Nanobody substitutions against a dynein light chain

The target is a dynein light chain from Opisthorchiidae: MSEETQQRAVVKSAVMSEEMLNEAIYISADVVKKHKKQKKIAEEVKKAMDKKYGPTWHCVVGKDYGSFVTFDAKNLLFFYLDDQAILLFKRG

The starting nanobody, numbered sequentially along its chain: QVQLQESGGGLVQAGGSLRLSCAASGNIFSNGTRGWYRQAPGKEREFVAAILGNRILVYADSVKGRFTISRDNAKNTVYLQMNSLKPEDTAVYYCASGLTEYWGQGTQVTVSS

In silico complex, binder last:
Amino acid sequence: MSEETQQRAVVKSAVMSEEMLNEAIYISADVVKKHKKQKKIAEEVKKAMDKKYGPTWHCVVGKDYGSFVTFDAKNLLFFYLDDQAILLFKRG
Amino acid sequence: QVQLQESGGGLVQAGGSLRLSCAASGNIFSNGTRGWYRQAPGKEREFVAAILGNRILVYADSVKGRFTISRDNAKNTVYLQMNSLKPEDTAVYYCASGLTEYWGQGTQVTVSS
Repeated sequence: MSEETQQRAVVKSAVMSEEMLNEAIYISADVVKKHKKQKKIAEEVKKAMDKKYGPTWHCVVGKDYGSFVTFDAKNLLFFYLDDQAILLFKRG
Repeated sequence: QVQLQESGGGLVQAGGSLRLSCAASGNIFSNGTRGWYRQAPGKEREFVAAILGNRILVYADSVKGRFTISRDNAKNTVYLQMNSLKPEDTAVYYCASGLTEYWGQGTQVTVSS
């Protein structure tokens, strides 16, 4: 398999069921393959999570950043997908 | 019937390597999600690594760069190559399939200093 077709994720912080964690990673992987602009990636990941799990999700995408957020119980994920840091959490 | 069988555990000195295998039989898709978890005495079971389909390799931060997950779809087997082992890697390692619907019996990994 070539490196261009296989993505690598590193979970930095997860307060999330394993089922939701895996699905969030699948969603993010698909979006990152379709879009290269970080704002567009964040928008599409948030929209997909809202659709599947209900509102209100928030998503931040960048290369390297600190974050600290309040989140609804068991709805936080921060991970790297290749070179993109993705923060995903539900609040509201 | 679905069965997962881990192998490859054992006693190894710190800095050493082990390769764990997880063979699946029965009604488990060879290209489905397979993962590795571990549980040390007195601790909760924790995620180590997973392969999602043939697409995404997922690692816990604590094993990044030291562990590599891979699969052989023809053998319906998933491997965990563990390099640069540390005493804190000591645990029973479990293979899981799907969304942790099926679990193996576990294989002991002990890393001595």

Every structure and outcome here is a computed prediction, and none is a laboratory measurement.

1. Q: In the nanobody's CDR2, Gly53 hydrogen-bonds through its backbone to target Tyr26, while Tyr59 rests on Arg8 and pairs backbones with Ala9 and Val11. CDR3's Leu99 lies against target Glu19 and Asn22. How does predicted affinity change with p.Gly53Phe, p.Tyr59Phe and p.Leu99Glu? A: It falls, so the starting design remains the current lead. Phe53 leans on Tyr26 and Phe59 keeps the tyrosine's contacts, but Glu99 disengages. Repulsion from the target's acidic helix, around Glu19, may contribute.

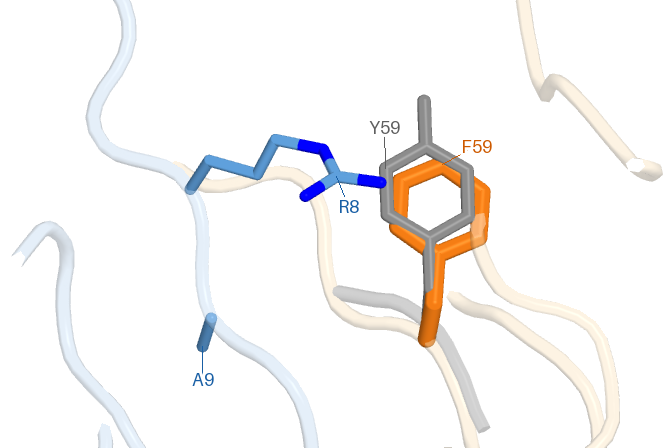
Close-up of p.Tyr59Phe by target Arg8 and Ala9, with the old side chain gray, the new one orange and target residues blue. Here and below, any dashes link polar atoms that lie close in one sampled model; the description keeps to bonds found in a majority of the models.

2. Q: Within CDR2, Leu52 covers the target helix at Asn22, Ile25 and Tyr26; Asn54 makes a backbone hydrogen bond to target Gln6; and Arg55 pairs backbones with Gln7 and salt-bridges Asp30. Are p.Leu52Asn, p.Asn54Tyr and p.Arg55Val together positive, negative or null for predicted affinity? A: Strongly negative, and the mutant cannot be placed reliably on the target. Making a hydrophobic contact polar while removing a salt bridge could explain this, though the effects cannot be separated.

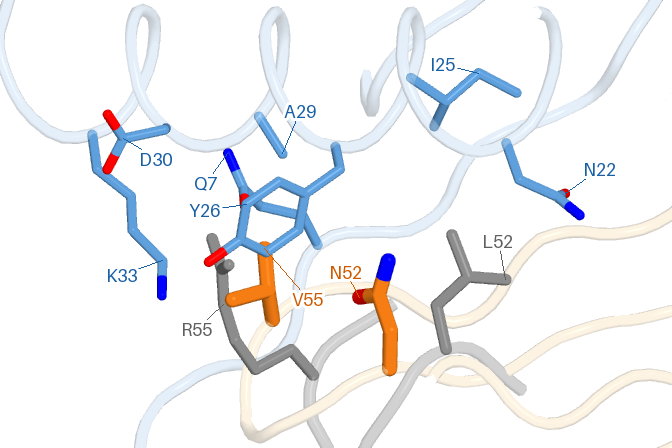
Close-up of p.Arg55Val and p.Leu52Asn with target Gln7, Asn22, Ile25, Tyr26 and Asp30.

3. Q: Nanobody Leu52 and Leu99 meet the target helix, as does CDR3's Thr100, at Glu18. Do p.Leu52Ala, p.Leu99Ile and p.Thr100Ile give a stronger predicted binder, a weaker one or no change? A: A much weaker one, again without a trustworthy pose. Alanine is probably too short to cover target Ile25 and Tyr26, although the CDR3 substitutions may share responsibility.

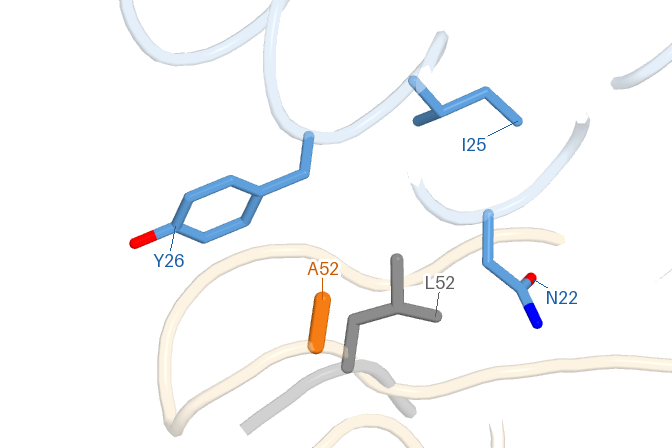
Close-up of p.Leu52Ala with target Asn22, Ile25 and Tyr26.

4. Q: CDR2's Val58 nestles between Ala9 on the target strand and Ile25 on the helix. Is predicted binding preserved, improved or reduced following p.Val58Ala? A: Greatly reduced, with no dependable model of the complex. With its present set of contacts, the nanobody apparently relies on valine's hydrophobic bulk here.

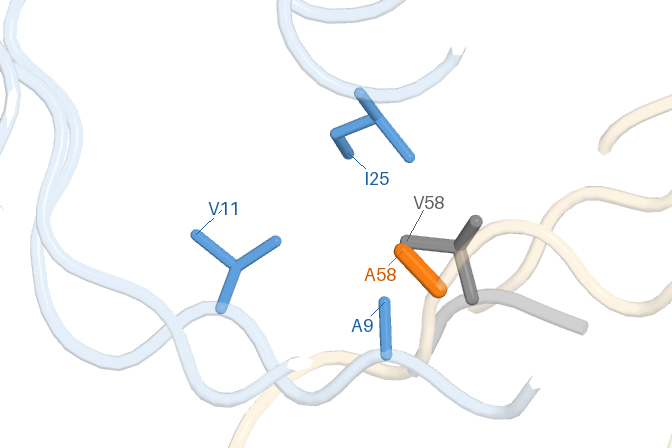
Close-up of p.Val58Ala, laid onto the earlier design's pose, with target Ala9, Val11 and Ile25.

5. Q: Nanobody Gly53 offers target Tyr26 only a backbone hydrogen bond. What happens to predicted affinity with p.Gly53Arg? A: It rises, and this mutant becomes the current lead. Arg53 lies against Tyr26 and forms a salt bridge with target Glu23, while nanobody Asn54 and Arg55 give up their backbone bonds to Gln6 and Gln7. A long, positive side chain seems to suit an aromatic ring with an acid beside it.

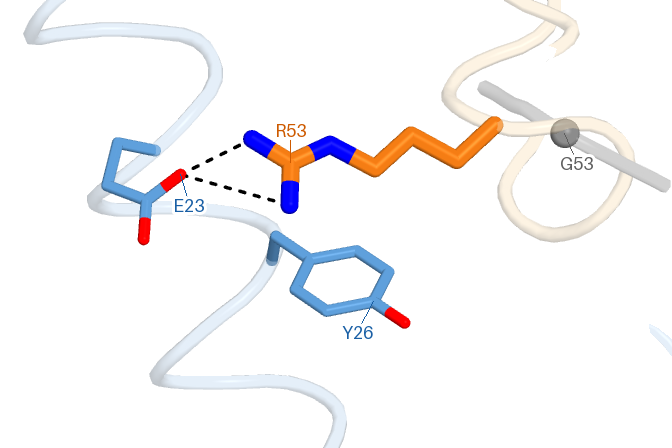
Close-up of p.Gly53Arg with target Glu23 and Tyr26.

6. Q: CDR2's Ile56 touches target Gln7, Ile25, Tyr26 and Ala29, Val58 sits on Ala9 and Ile25, and Thr100 now only grazes Glu18. How would you rate p.Ile56Val, p.Val58Ala and p.Thr100Ala for predicted affinity? A: Null, most likely, so the current lead stays. Val56 reaches only Gln7 and both alanines make faint contact. However, framework Phe47 settles on target Val11 and Leu21, and nanobody Trp103 on Glu18. These gains, or the presence of Arg53, may explain why Ala58 is now tolerated.

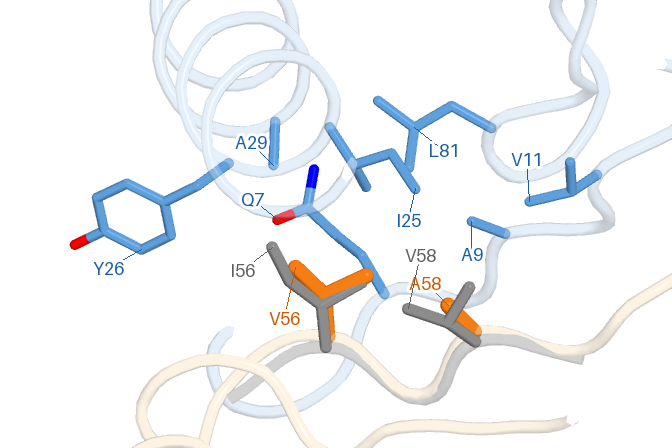
Close-up of p.Ile56Val and p.Val58Ala with target Gln7, Ala9, Ile25, Tyr26 and Ala29.

7. Q: Nanobody Arg53 engages target Glu23 and Tyr26, Asn54 has no lasting partner, and Thr100 brushes Glu18. Sort the mutant with p.Arg53Gly, p.Asn54Ser and p.Thr100Gly: stronger, weaker or unchanged? A: A weaker binder is predicted. Backbone bonds to target Gln6 and Gln7 return, but Gly53 hardly reaches Tyr26 and Gly100 holds nothing steadily. Losing the Glu23 salt bridge is the likeliest cost.

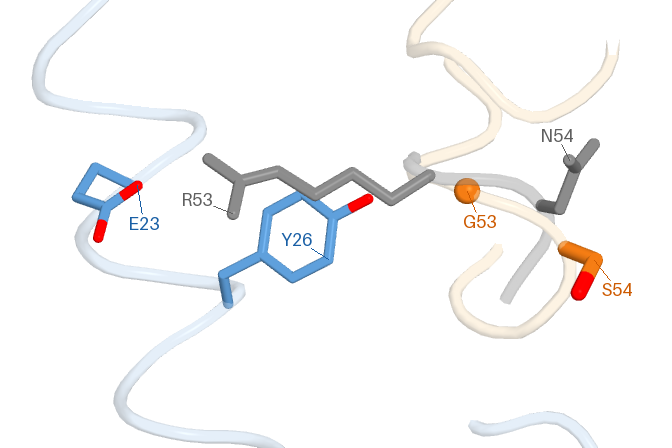
Close-up of p.Arg53Gly and p.Asn54Ser with target Glu23 and Tyr26.

8. Q: Nanobody Thr100 only skims target Glu18. Does p.Thr100Ala alone preserve, improve or reduce predicted binding? A: It reduces it. Ala100 skims Glu18 too, and nanobody Phe47 and Trp103 gain contacts, but Leu52 leaves target Tyr26 and Ile56 leaves Ile25. The interface may shift slightly; the contacts at position 100 do not explain the drop.

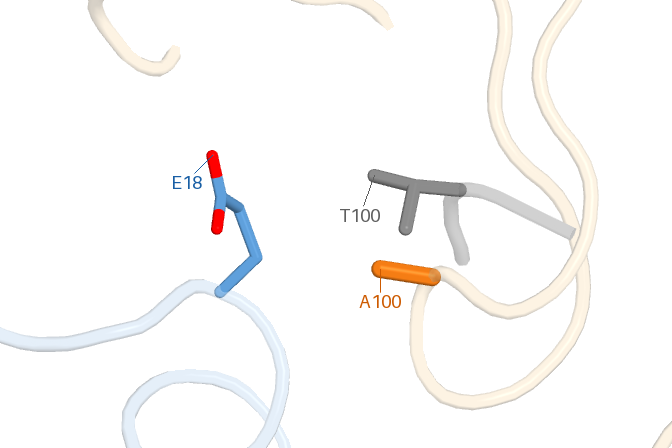
Close-up of p.Thr100Ala with target Glu18.

9. Q: In the nanobody, Leu52 covers the helix, Arg55 bonds to target Gln7 and Asp30, Leu57 lines Gln6 through Ala9, and Thr100 grazes Glu18. Describe the change in predicted affinity from p.Leu52Tyr, p.Arg55His, p.Leu57Tyr and p.Thr100Asn. A: It falls sharply. Tyr52 hydrogen-bonds to target Asn22, His55 to Glu4 and Lys33, and Asn100 to Glu18, while Tyr57 keeps the backbone pairing. Yet nanobody Arg53 trades Glu23 for Asp30, and Ile56 lifts off Ile25 and Tyr26. The bulkier rings may displace CDR2, at a cost that new hydrogen bonds cannot repay.

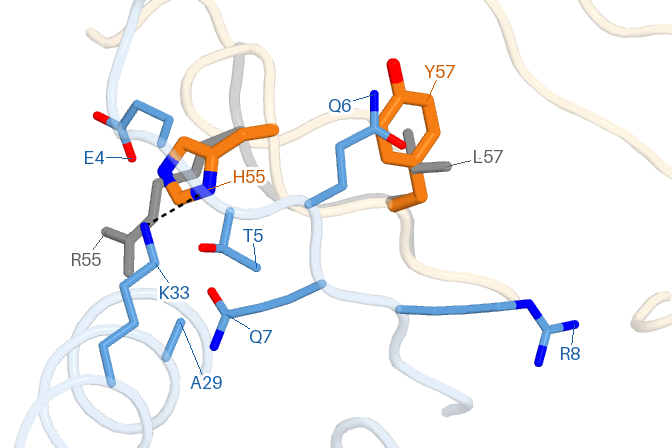
Close-up of p.Arg55His and p.Leu57Tyr with target Glu4, Gln6, Gln7, Arg8 and Lys33.

10. Q: Nanobody Asn54 has no regular contact, Tyr59 follows the target strand with its ring on Arg8, and Thr100 brushes Glu18. Are p.Asn54Asp, p.Tyr59Ser and p.Thr100Gln positive, negative or null for predicted affinity? A: Negative, most likely. Asp54 finds no partner and Gln100 only skims the helix. Ser59 keeps the backbone pairing but loses Arg8. That loss may contribute, as may nanobody Leu52 and Ile56 slipping from target Tyr26 and Ile25.

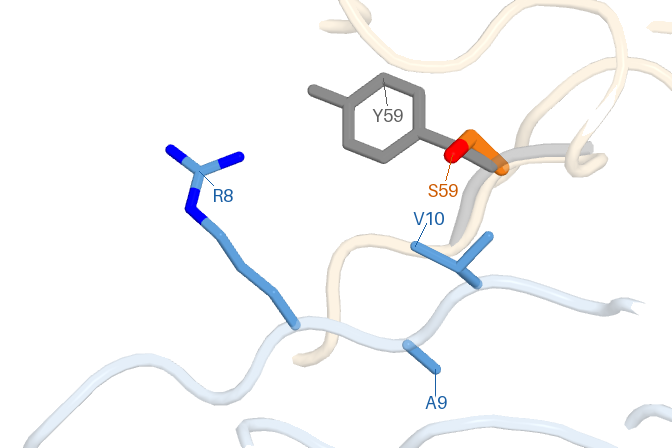
Close-up of p.Tyr59Ser with target Arg8, Ala9 and Val10.

11. Q: Nanobody Leu52 and Arg53 hold the target helix between Asn22 and Tyr26, and Thr100 grazes Glu18. Is the mutant with p.Leu52Ile, p.Arg53Lys and p.Thr100Leu a stronger binder, a weaker one or neither? A: Essentially no change is predicted, and the current lead stays. Ile52 and Lys53 reproduce the old contacts, including the Glu23 salt bridge, and Leu100 rests on Glu18. Keeping a medium-sized hydrophobe beside a long positive side chain appears sufficient.

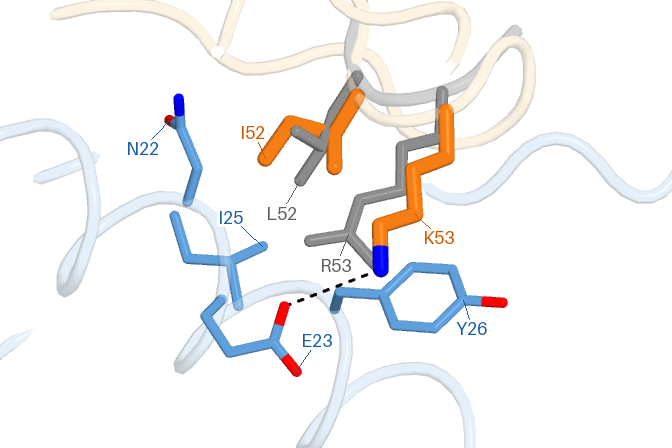
Close-up of p.Leu52Ile and p.Arg53Lys with target Asn22, Glu23, Ile25 and Tyr26.

12. Q: Nanobody Val58 contacts target Ala9 and Ile25. In CDR3, Gly98 has no steady partner and Leu99 lies on Glu19 and Asn22. Is predicted binding preserved, improved or reduced following p.Val58Ala, p.Gly98Asp and p.Leu99Asn? A: Improved, making this the current lead. Asn99 stays on Glu19 and adds hydrogen bonds to target Asn22 and Glu23. Asp98 remains unengaged and Ala58 makes little contact, while framework Phe47 closes onto target Val11 and Leu21. A neutral amide plausibly suits this polar, acidic surface, but no mutant isolates it.

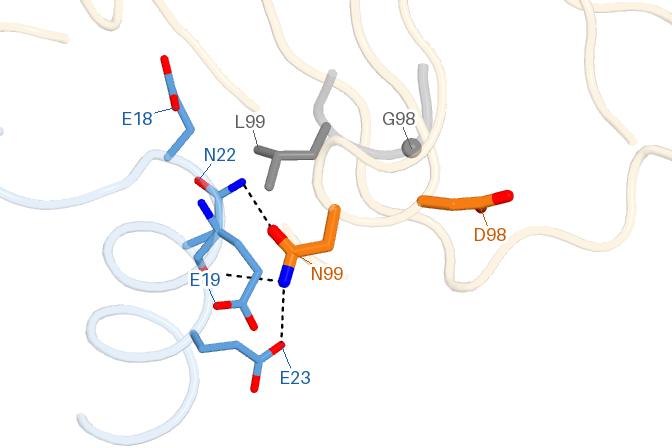
Close-up of p.Leu99Asn and p.Gly98Asp with target Glu18, Glu19, Asn22 and Glu23.

13. Q: CDR1's Thr33 just reaches target Asn22, Ile56 touches Gln7, Tyr26 and Ala29, and Tyr59 pairs with the strand. How does predicted affinity respond to p.Thr33Phe, p.Ile56Leu and p.Tyr59Phe? A: It falls steeply. Phe33 presses on Asn22 and Phe59 keeps the pairing. Leu56 shifts onto target Gln7, Arg8 and Ile25, and neighboring Arg55 lets go of Gln7 and Asp30. Leucine's different branching may disturb CDR2, although either phenylalanine could also matter.

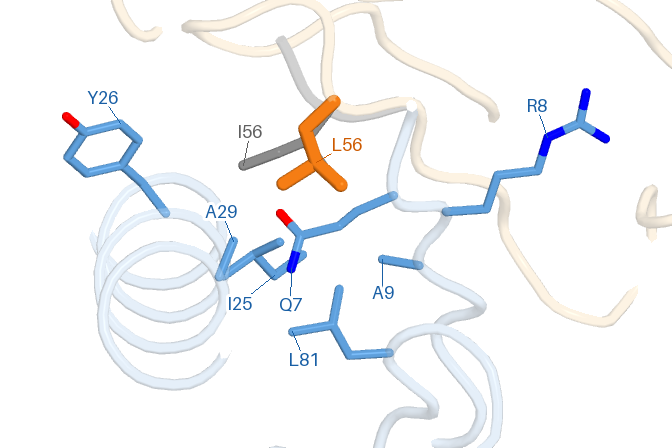
Close-up of p.Ile56Leu with target Gln7, Arg8, Ile25, Tyr26 and Ala29.

14. Q: In the current lead, Thr100 rests against target Glu18. Rate p.Thr100Ala as positive, negative or null for predicted affinity. A: Null, most likely, and it is not carried forward. Ala100 maintains the Glu18 contact. The same substitution hurt in mutant 8, so its effect evidently depends on the surrounding residues, perhaps including the now hydrogen-bonded Asn99.

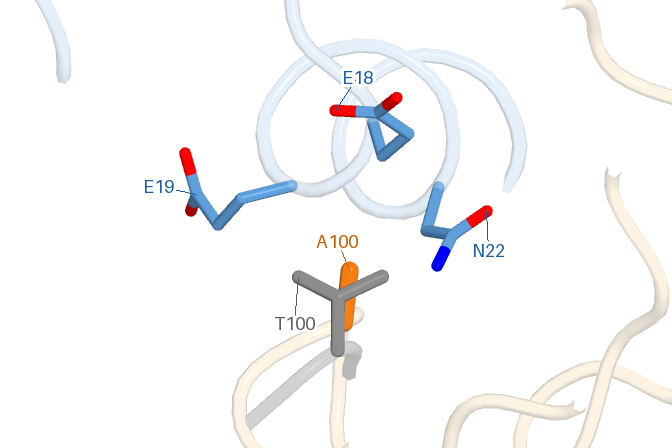
Close-up of p.Thr100Ala with target Glu18, Glu19 and Asn22.

15. Q: Nanobody Leu52 sits on target Asn22 and Ile25, Ile56 spans Gln7 and the helix, Leu57 rests on Gln6 and pairs with Gln7 and Ala9, and Thr100 meets Glu18. Do p.Leu52Thr, p.Ile56Leu, p.Leu57Met and p.Thr100Ile make a stronger, weaker or unchanged binder? A: A far weaker one is predicted. Thr52 disengages, Leu56 swings toward target Leu81, Met57 keeps only the Ala9 pairing, and Ile100 just brushes Glu19. Salt bridges from nanobody Arg45 to Glu18 and Arg55 to Asp30 also vanish. A small, polar residue at 52 is again a suspect, as is Leu56.

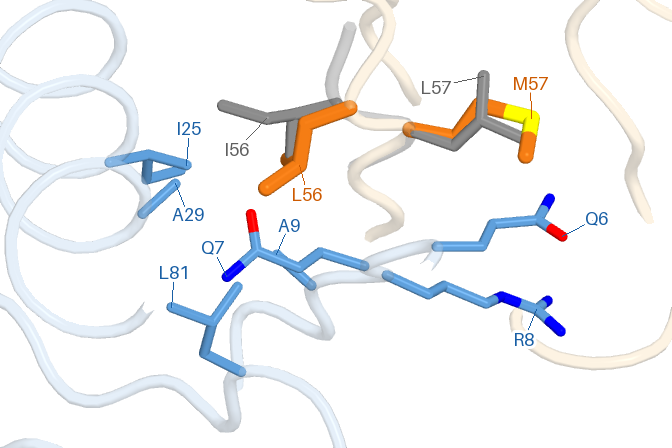
Close-up of p.Ile56Leu and p.Leu57Met with target Gln6, Gln7, Ala9 and Leu81.

16. Q: Nanobody Arg53 and Asn99 both bond to target Glu23, Ile56 touches Gln7, Tyr26 and Ala29, and Tyr59 pairs with the strand. Is predicted binding preserved, improved or reduced after p.Arg53Asn, p.Ile56Ser, p.Tyr59Ile and p.Asn99Glu? A: Severely reduced, and no credible pose emerges. Removing a positive charge and adding a negative one probably works against the acidic helix, and serine gives up hydrophobic bulk as well.

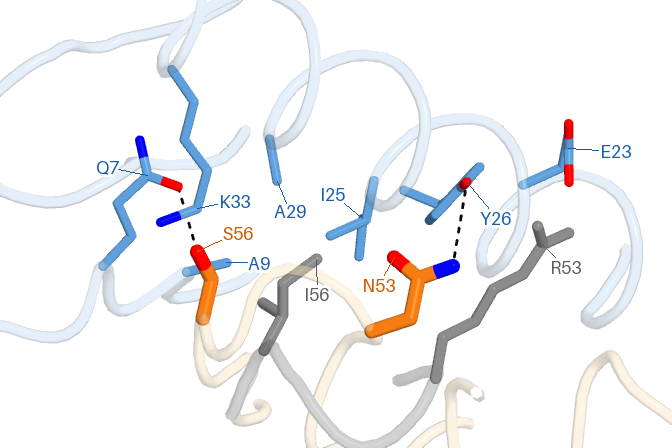
Close-up of p.Ile56Ser and p.Arg53Asn with target Gln7, Glu23, Tyr26 and Ala29.

17. Q: Nanobody Arg53 salt-bridges target Glu23, Leu57 leans on Gln6, and Asn99 hydrogen-bonds to Asn22 and Glu23. Describe the change in predicted affinity from p.Arg53Tyr, p.Leu57Gly and p.Asn99Met. A: It drops a long way. Tyr53 still meets Tyr26 but offers Glu23 only a hydrogen bond. Gly57 keeps its backbone pairing while losing Gln6, and Met99 merely lies on Glu19. Weaker polar anchoring and a floppier CDR2 strand could both contribute.

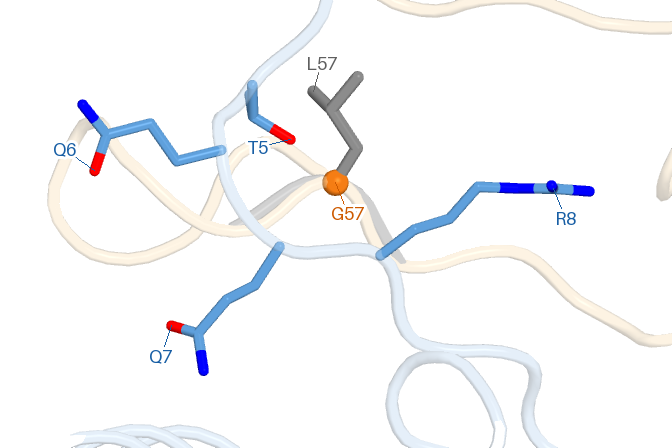
Close-up of p.Leu57Gly with target Thr5, Gln6, Gln7 and Arg8.

18. Q: Nanobody Ile56 contacts target Gln7, Tyr26 and Ala29. Is p.Ile56Val alone positive, negative or null for predicted affinity? A: Null, most likely, so the current lead is unchanged. Val56 retains only Gln7, while nanobody Arg55 drops its hydrogen bond to Gln7 and moves onto Tyr26. Valine shares isoleucine's branching next to the backbone, which may matter more here than reach.

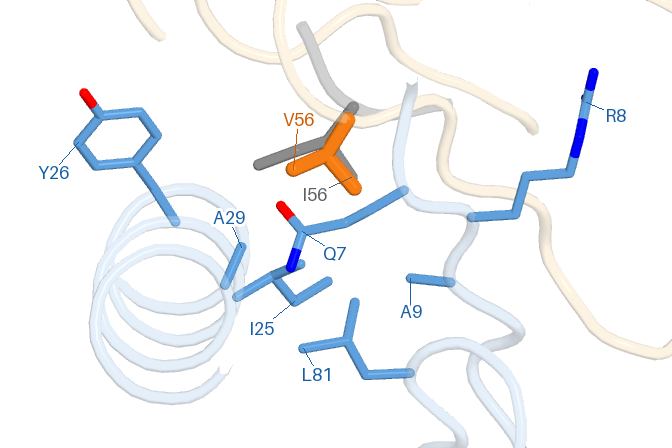
Close-up of p.Ile56Val with target Gln7, Ile25, Tyr26 and Ala29.

19. Q: CDR1's Phe29 and Gly32 have no lasting target contacts. Nanobody Arg55 bonds to Gln7 and Asp30 but lies against the similarly charged Lys33, and Ile56 touches Gln7, Tyr26 and Ala29. Do p.Phe29Leu, p.Gly32Thr, p.Arg55Gly and p.Ile56Val yield a stronger binder, a weaker one or no change? A: A stronger binder is predicted, and it becomes the current lead. Gly55 makes a backbone hydrogen bond to target Gln6, Val56 keeps Gln7, and nanobody Thr33 and Asn54 settle on Asn22 and Tyr26, respectively. Since Val56 alone was neutral, the gain may come from relieving repulsion with Lys33, or indirectly from Leu29 and Thr32, which remain unengaged.

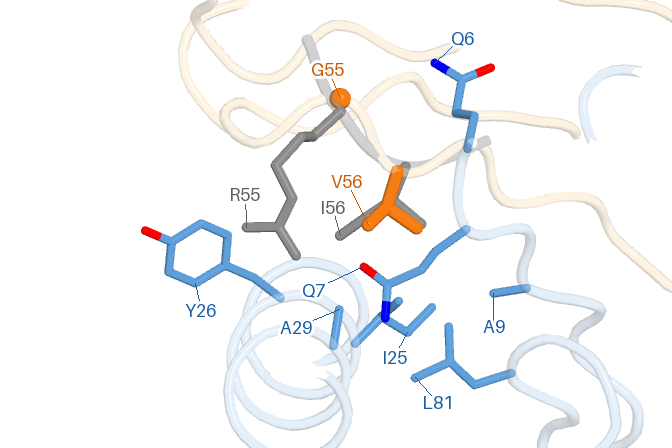
Close-up of p.Arg55Gly and p.Ile56Val with target Gln6, Gln7, Tyr26 and Ala29.

Mutant 19 is the best design overall, with a confidently modelled interface and far stronger predicted binding than the start. It carries p.Phe29Leu, p.Gly32Thr, p.Gly53Arg, p.Arg55Gly, p.Ile56Val, p.Val58Ala, p.Gly98Asp and p.Leu99Asn.

Its sequence is: QVQLQESGGGLVQAGGSLRLSCAASGNILSNTTRGWYRQAPGKEREFVAAILRNGVLAYADSVKGRFTISRDNAKNTVYLQMNSLKPEDTAVYYCASDNTEYWGQGTQVTVSS

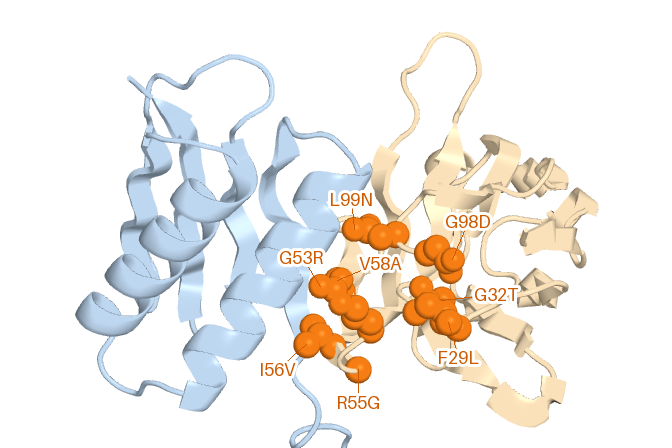
The whole final complex, with the target pale blue, the nanobody pale orange and side chains that differ from the start as orange spheres.

The predictions favor a binder that holds the target's strand and neighboring helix together. Nanobody Leu57, Tyr59 and Asp61 pair backbones with target Gln7, Ala9 and Val11, Asp61 salt-bridges Lys12, and Phe47 covers Val11 and Leu21. On the helix, the models prefer leucine or isoleucine at nanobody position 52, over Ile25 and Tyr26, and arginine or lysine at 53, for Glu23, the clearest single gain. A neutral hydrogen-bonding residue such as Asn99 appears to suit target Glu19 and Asn22, while nanobody Tyr37, Arg45 and Thr100 meet Glu18. Position 56 accepts isoleucine or valine, 55 can be glycine, and alanine at 58 or 100 depends on context.

The predictions argue against small, polar or aromatic residues at nanobody position 52, losing the charge at 53, leucine or serine at 56, and glutamate at 99. Each was tested only alongside other substitutions, so these cautions remain inferences.